# Mutating a minibinder against a DUF3572 family protein

The target was a DUF3572 family protein from Alphaproteobacteria.

Target sequence: MSIHNSPNLPNPEVIALKALGFLAQDGERFQRFLNLTGIELHAIRGAAADPAFLGGVLDHLLGDQTLLLVFAESEDLAPEQVARARRALPGAIA

Starting binder sequence: MSEEEKRRKELIKAKIENTKKLIRNFYNLIKTNKEEIEEAKEQVEEGEEDAEELKEKIEEKKQMIIDLYEEIKFLKKLLKKYKKEYAQ

Structure prediction before any mutation:
Amino acid sequence: MSIHNSPNLPNPEVIALKALGFLAQDGERFQRFLNLTGIELHAIRGAAADPAFLGGVLDHLLGDQTLLLVFAESEDLAPEQVARARRALPGAIA
Amino acid sequence: MSEEEKRRKELIKAKIENTKKLIRNFYNLIKTNKEEIEEAKEQVEEGEEDAEELKEKIEEKKQMIIDLYEEIKFLKKLLKKYKKEYAQ
């Protein structure tokens, strides 16, 4: 059977990096992300190399259904795949 | 190319693209802060009652611009690093 209702999960770090880039494309989205998470600007320096930070990026999306759906559609992902990617990154609460 | 090498290159490519978007966004934030500084300066010149508060906001935005330029400098170095890793 060739049809998949839930495709294999792409690399969770790649998904999270794309999520960070998605936020960075829009100044208002980016500022809201920093404000709601309390992340300081200088912390962005290490974000791409920090899987725990990347997990936090996905937490932000998962806490905002509208933003999550826009991101997921833009990446041709099911919202459930974003949640699965979050669980594969450090800091997930079981 | 092996599957492991494909996954490595995919991750580095995502880091490159993310870093480019951050740099672009930070330049846009600098532009916005500069515009807001000019707007605030006009309000001070017009004699707004909040002149001292406006001057403090201006200084905060000037510092944000300095910080953004420093972050862009770092991100550009990081971008070169990732591009080098991608080519290897």
């Amino acid at each position: 059977m060739s049809i998949h209702n839930s495709p294999n999960l792409p690399n969770p770090e790649v998904i999270a990096l794309k999520a960070l880039g998605f936020l960075a494309q829009d100044g208002e989205r980016f500022q809201r992300f920093l404000n709601l998470t309390g992340i300081e600007l200088h912390a962005i320096r290490g974000a791409a190399a920090d899987p725990a930070f990347l997990g936090g990026v996905l937490d932000h999306l998962l806490g905002d259904q509208t933003l999550l759906l826009v991101f997921a559609e833009s990446e041709d992902l099911a919202p459930e795949q974003v949640a699965r990617a979050r669980r594969a990154l450090p800091g997930a609460i079981a | 190319m092996s599957e492991e090498e494909k996954r490595r290159k995919e991750l580095i490519k995502a880091k490159i693209e993310n870093t480019k978007k951050l740099i672009r966004n930070f330049y846009n934030l600098i532009k916005t802060n500069k515009e807001e500084i000019e707007e605030a300066k006009e309000q001070v010149e017009e004699g707004e009652e909040d002149a001292e508060e406006l001057k403090e906001k201006i200084e905060e935005k000037k510092q944000m611009i300095i910080d953004l330029y420093e972050e862009i400098k770092f991100l550009k170095k990081l971008l070169k690093k990732y591009k080098k890793e991608y080519a290897q």

All structures and changes in binding described here were computed, and none was checked by experiment.

## Trial 1: Glutamate 10 to alanine

With glutamate 10 changed to alanine, the binder was predicted to bind worse than the starting design, which remained the baseline. Glu10, in the binder's first helix, had rested against target Val14. Alanine kept no steady contact and the binder shifted, suggesting that the longer side chain had helped to seat it.

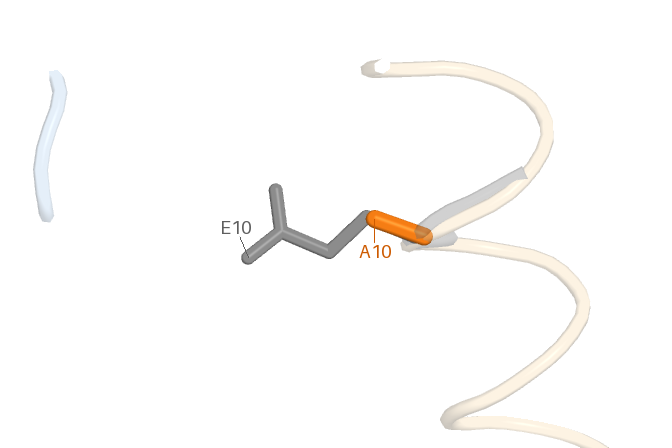
Glutamate 10 (gray) to alanine (orange), with the old binder laid onto the new pose; target residues, blue in other close-ups, are too distant to appear. Each close-up shows one of several predicted models, with close polar atoms joined by dashes; the description keeps to bonds found in a majority of the models.

## Trial 2: Glutamate 10 to alanine, alanine 14 to histidine, phenylalanine 26 to tyrosine, glutamate 71 to leucine

The modelled interface deteriorated sharply under these four mutations, and the binder could not be placed reliably. In the baseline, Ala14 had faced target Val14 and Leu17, Phe26 had met target Phe30 and Leu41, and Glu71, in the second helix, had formed a salt bridge with target Arg45. Added bulk and polarity against hydrophobic surfaces may have contributed, but no mutation could be singled out.

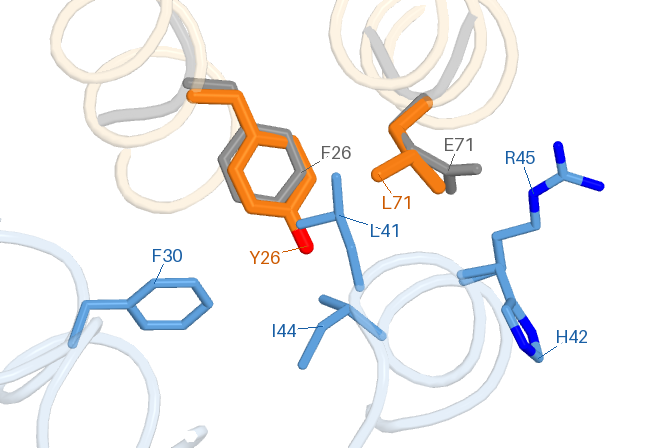
Glutamate 71 to leucine and phenylalanine 26 to tyrosine, laid onto the earlier pose beside target Phe30, Leu41 and Arg45.

## Trial 3: Glutamate 10 to leucine

Changing glutamate 10 to leucine gave a design predicted to bind worse. Leucine only grazed target Val14, and binder Glu71 no longer lay snugly against target Arg45. Greater hydrophobicity apparently did not make up for glutamate's reach.

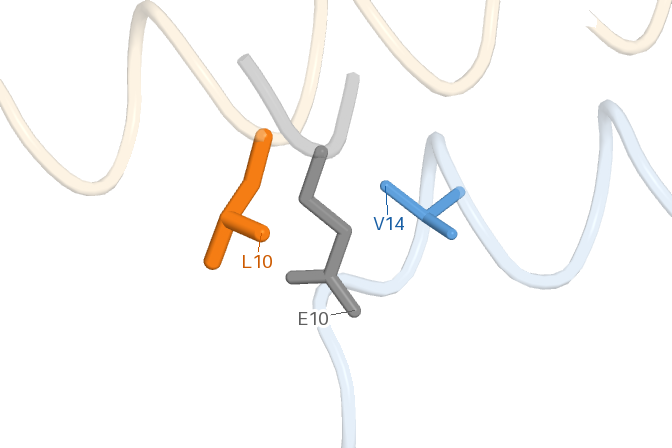
Glutamate 10 to leucine, beside target Val14.

## Trial 4: Arginine 7 to isoleucine, lysine 21 to arginine, leucine 68 to threonine, leucine 78 to phenylalanine

Together these mutations made the modelled interface deteriorate. Ile7 brushed target Asn11, Arg21 kept lysine's contacts with target Gly21 and Gln25, and Phe78 settled against target Arg45. However, the smaller, polar Thr68 nearly lost target Leu41, and binder Glu71 loosened against target Arg45. These losses may have outweighed the gains.

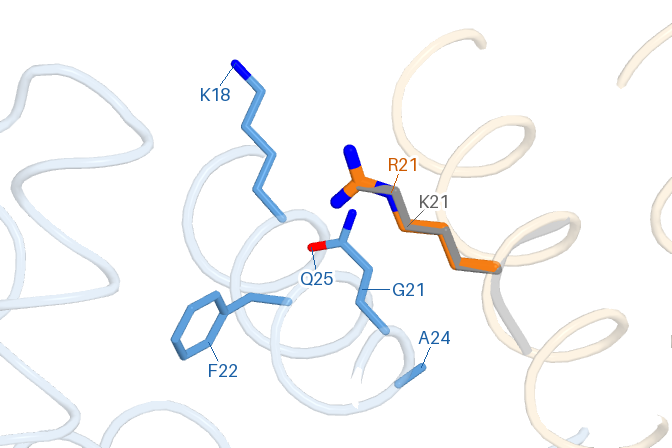
Lysine 21 to arginine, near target Lys18, Gly21 and Gln25.

## Trial 5: Alanine 14 to tryptophan, lysine 21 to histidine, leucine 68 to arginine, phenylalanine 74 to methionine

This variant was predicted to bind far worse, and no dependable arrangement of the complex emerged. Tryptophan may have crowded the space beside target Val14 and Leu17, while arginine put a charge where Leu68 had met hydrophobic target Leu41. Neither effect could be separated from the other two mutations.

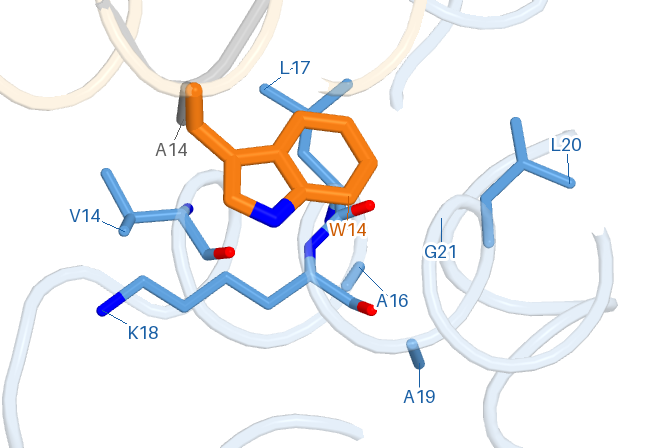
Alanine 14 to tryptophan, laid onto the earlier pose near target Val14, Leu17 and Lys18.

## Trial 6: Alanine 14 to glycine, asparagine 18 to glutamate, glutamate 56 to lysine, phenylalanine 74 to glutamate

The modelled interface improved, and all four mutations entered the baseline. Asn18 had touched target Leu17 and Leu20 and hydrogen-bonded to the backbone of target Gly21. Glu18 stayed against that Leu17 and formed a salt bridge with target Lys18. Gly14 only skimmed target Val14, Glu74 lay against target Arg45 as phenylalanine had, and position 56 remained outside the interface.

The binder also shifted: its Lys15 gained a salt bridge with target Glu13, and its Glu10 left target Val14. The new charge pairs plausibly drove the gain, despite binder Lys21 approaching the like charge of target Lys18, but no mutation was tested alone.

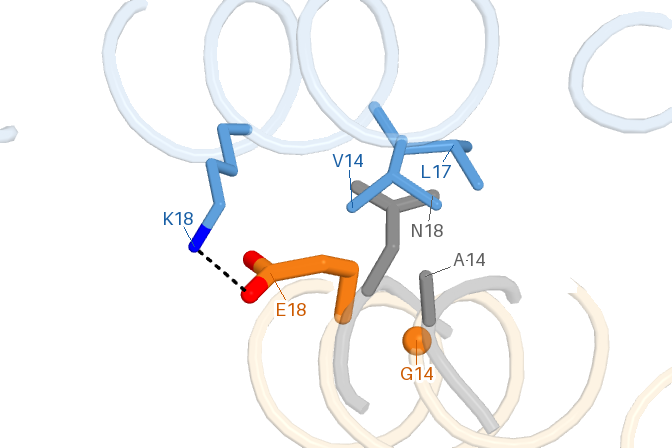
Asparagine 18 to glutamate and alanine 14 to glycine, with the old binder laid onto the new pose beside target Val14, Leu17 and Lys18.

## Trial 7: Arginine 7 to glutamate, lysine 15 to asparagine, leucine 29 to tyrosine, glutamate 71 to glutamine

Predicted binding was about the same, so the baseline stood. Positions 15 and 71 lost their salt bridges, but Asn15 hydrogen-bonded to target Asn11, and Gln71 to the target backbone at Leu41, Ile44 and Ala47. Tyr29 kept leucine's contact with target Phe30 and bonded to the backbone of target Gly27, while position 7 stayed unengaged. The new hydrogen bonds may have offset the lost charge pairs.

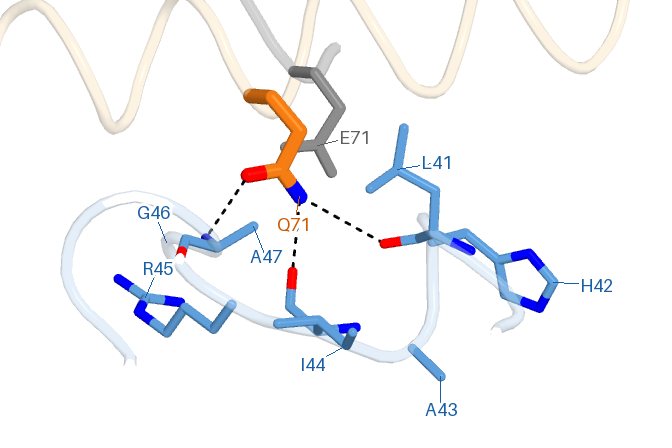
Glutamate 71 to glutamine, near target Leu41, Ile44, Arg45 and Ala47.

## Trial 8: Lysine 15 to glutamate, leucine 68 to methionine, glutamate 70 to asparagine, glutamate 71 to proline

A large deterioration of the modelled interface followed, leaving the binder's position uncertain. Glu15 would be expected to repel target Glu13, lysine's former partner. Proline may also have distorted the second helix where Glu71 had held target Arg45.

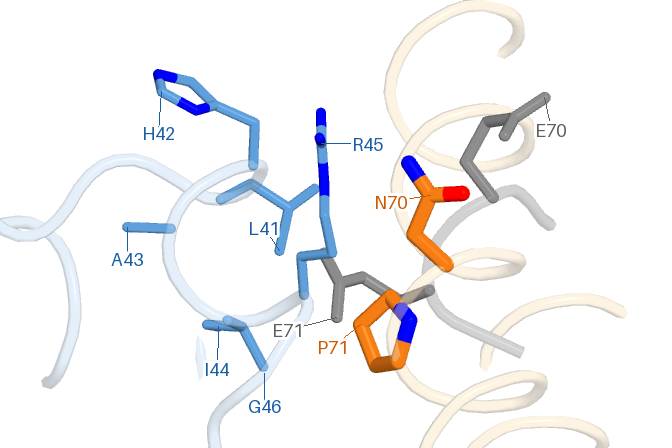
Glutamate 71 to proline and glutamate 70 to asparagine, near target Leu41, His42 and Arg45.

## Trial 9: Glutamate 10 to alanine

On the current baseline, glutamate 10 to alanine left predicted binding essentially unchanged and was not kept. Neither residue made steady contact with the target. The same mutation had been costly in the first trial, probably because Glu10 then still had a contact with target Val14 to lose.

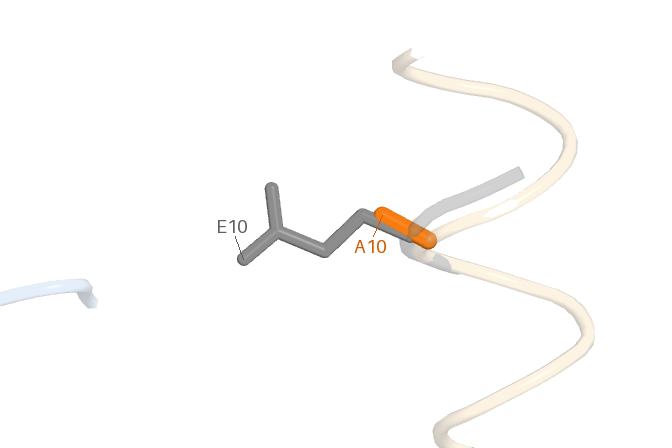
Glutamate 10 to alanine, with no target residue near enough to draw.

## Trial 10: Asparagine 25 to glutamine

Lengthening asparagine 25 to glutamine, in the first helix, produced a variant predicted to bind worse. Both residues touched target Ala24 and Gln25, but only asparagine hydrogen-bonded to the backbone of target Gly21. The extra methylene probably carried the amide out of position.

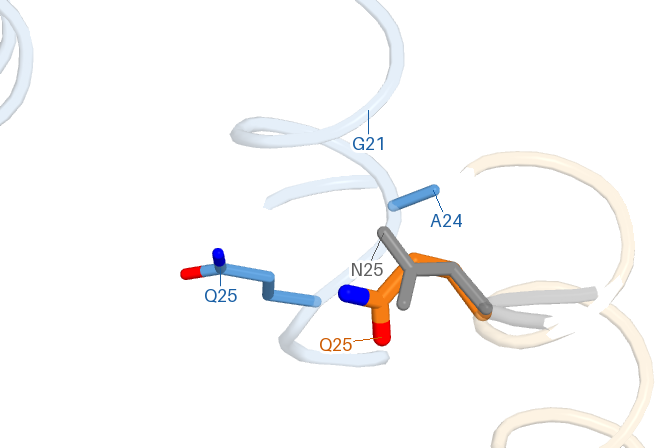
Asparagine 25 to glutamine, beside target Gly21, Ala24 and Gln25.

## Trial 11: Leucine 29 to phenylalanine

The modelled interface deteriorated greatly on changing leucine 29 to phenylalanine. This first-helix position kept target Phe30 but exchanged target Ala24 for Gly27. Leucine may have fitted that surface better, yet the contacts did not explain so large a loss: tyrosine had been tolerated here, albeit with a hydrogen bond and alongside other mutations.

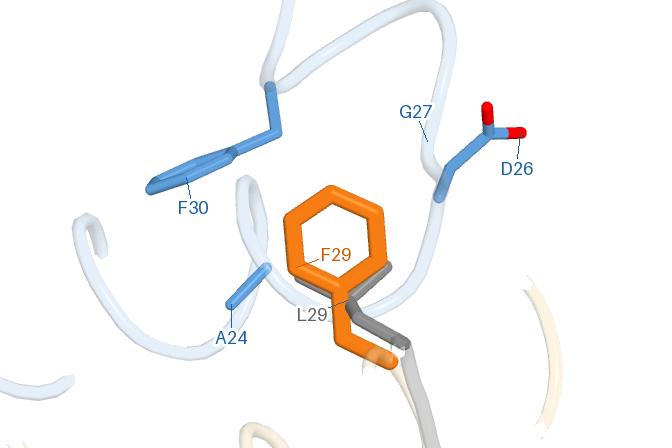
Leucine 29 to phenylalanine, among target Ala24, Asp26, Gly27 and Phe30.

## Trial 12: Tyrosine 82 to isoleucine

The design carrying tyrosine 82 to isoleucine was predicted to bind better and became the baseline. Near the end of the second helix, tyrosine had grazed target Ala49, and isoleucine touched target Ala48 just as lightly. Elsewhere, binder Lys15 gained a hydrogen bond to that Ala48 backbone and binder Phe26 reached target Ile44, although binder Leu78 drew back from target Ala49. The benefit may therefore have been indirect, with the smaller side chain letting the binder settle.

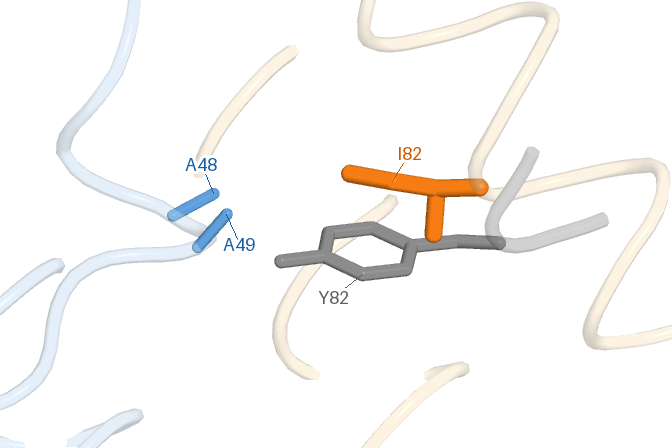
Tyrosine 82 to isoleucine, beside target Ala48 and Ala49.

## Trial 13: Leucine 78 to methionine

Leucine 78 to methionine made no appreciable difference to predicted binding and was dropped. Leucine had lightly touched target Arg45 and Ala48, and methionine brushed target Arg45, Gly46 and Ala49. Such loose contact seemed to accommodate either hydrophobic side chain.

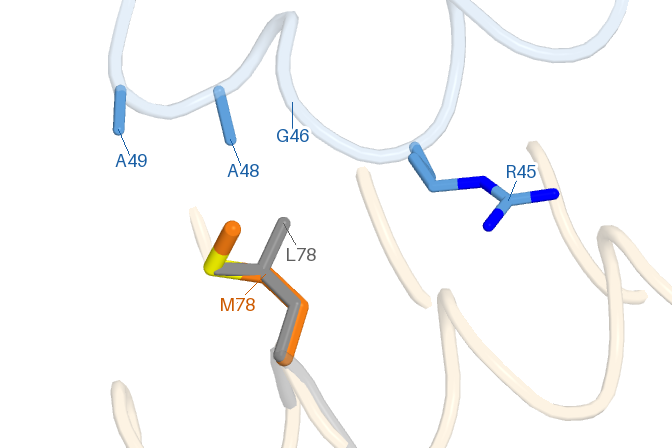
Leucine 78 to methionine, near target Arg45, Gly46, Ala48 and Ala49.

## Trial 14: Lysine 15 to arginine, leucine 22 to valine, leucine 29 to isoleucine, glutamate 71 to aspartate

Although each mutation was conservative, the combination was predicted to bind far worse. Arg15 kept the salt bridge with target Glu13 but lost target Leu17 and the bond to Ala48. The shorter Asp71 still bonded to the backbone of target Arg45 but lost the salt bridge, along with target Leu41 and His42. Val22 and Ile29 retained most of the old contacts. Preserving charge and hydrophobicity was apparently insufficient when length and branching changed.

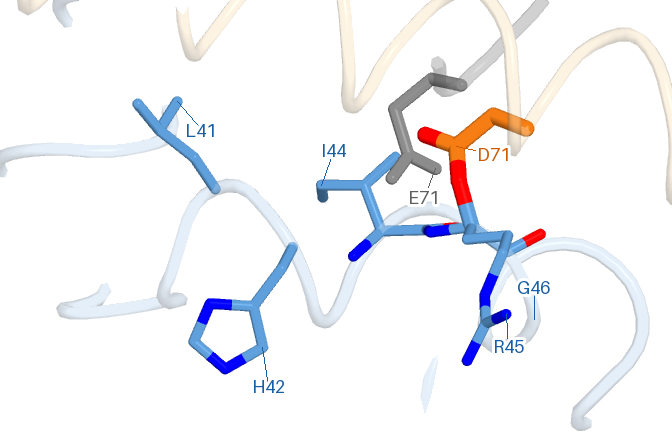
Glutamate 71 to aspartate, near target Leu41, His42, Ile44 and Arg45.

## Trial 15: Glutamate 3 to aspartate, leucine 11 to isoleucine, glutamate 18 to tyrosine, leucine 22 to alanine

With these mutations the modelled interface deteriorated severely. Tyr18 lay against target Leu20 and Gly21, giving up the salt bridge with target Lys18, and Ala22 lost leucine's contact with target Leu20. Position 3 stayed clear of the target. The binder shifted, position 11 moved from target Asn11 to Glu13, and binder Lys15 lost both its salt bridge and its hydrogen bond. The combined losses along the first helix probably explained the result.

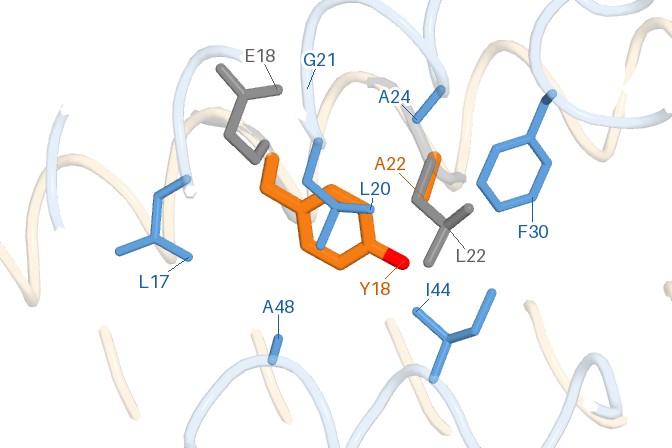
Glutamate 18 to tyrosine and leucine 22 to alanine, with the old binder laid onto the new pose near target Leu17, Leu20 and Gly21.

## Trial 16: Threonine 32 to serine

Predicted binding held steady after threonine 32 to serine, and the baseline was retained. Neither side chain engaged the target from this first-helix position, so the methyl group presumably mattered little.

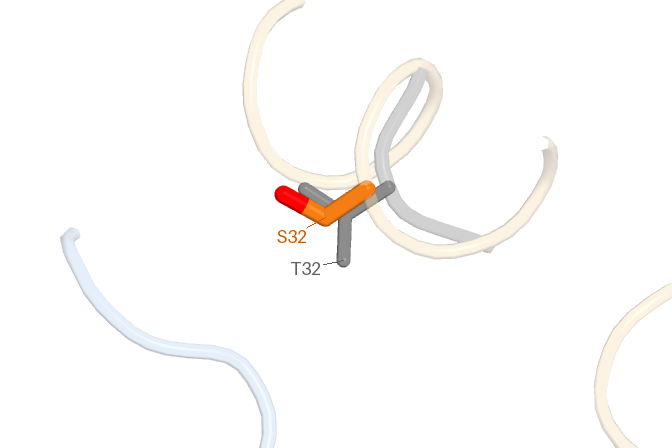
Threonine 32 to serine, with no target residue near enough to draw.

## The resulting design and the target's preferences

The best design came from trial 12 and was predicted to bind better than the start, with a confidently modelled interface. It carried alanine 14 to glycine, asparagine 18 to glutamate, glutamate 56 to lysine, phenylalanine 74 to glutamate and tyrosine 82 to isoleucine.

Final binder sequence: MSEEEKRRKELIKGKIEETKKLIRNFYNLIKTNKEEIEEAKEQVEEGEEDAEELKKKIEEKKQMIIDLYEEIKELKKLLKKIKKEYAQ

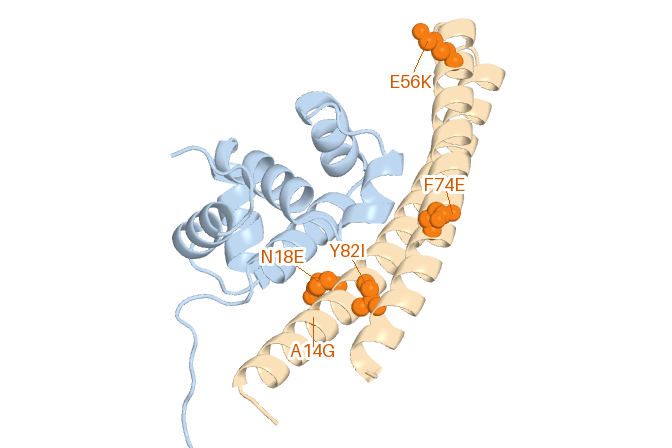
The whole final complex, with the target pale blue, the binder pale orange and side chains that differ from the start as orange spheres.

Along the binder's first helix, the predictions favored complementary charges, with Lys15 facing target Glu13 and Glu18 facing target Lys18, and the short amide of Asn25 at the backbone of target Gly21. Hydrophobic Leu22, Phe26 and Leu29 covered target Leu20, Ala24, Phe30 and Ile44. On the second helix, the favored design set Met64 and Leu68 against target Phe30 and Leu41, surrounded target Arg45 with Glu71, Glu74 and Leu75, and had isoleucine rather than tyrosine at 82. Neutral hydrogen-bonding residues at 15 and 71 were tolerated in one combination.

The predictions weighed most clearly against phenylalanine at binder position 29, glutamine at 25, and replacing Glu10 while it touched target Val14. With less certainty, because the mutations came in groups, they also disfavored bulk at 14, a negative charge at 15, tyrosine at 18, smaller residues at 22, polar ones at 68, and leucine, proline or aspartate at 71.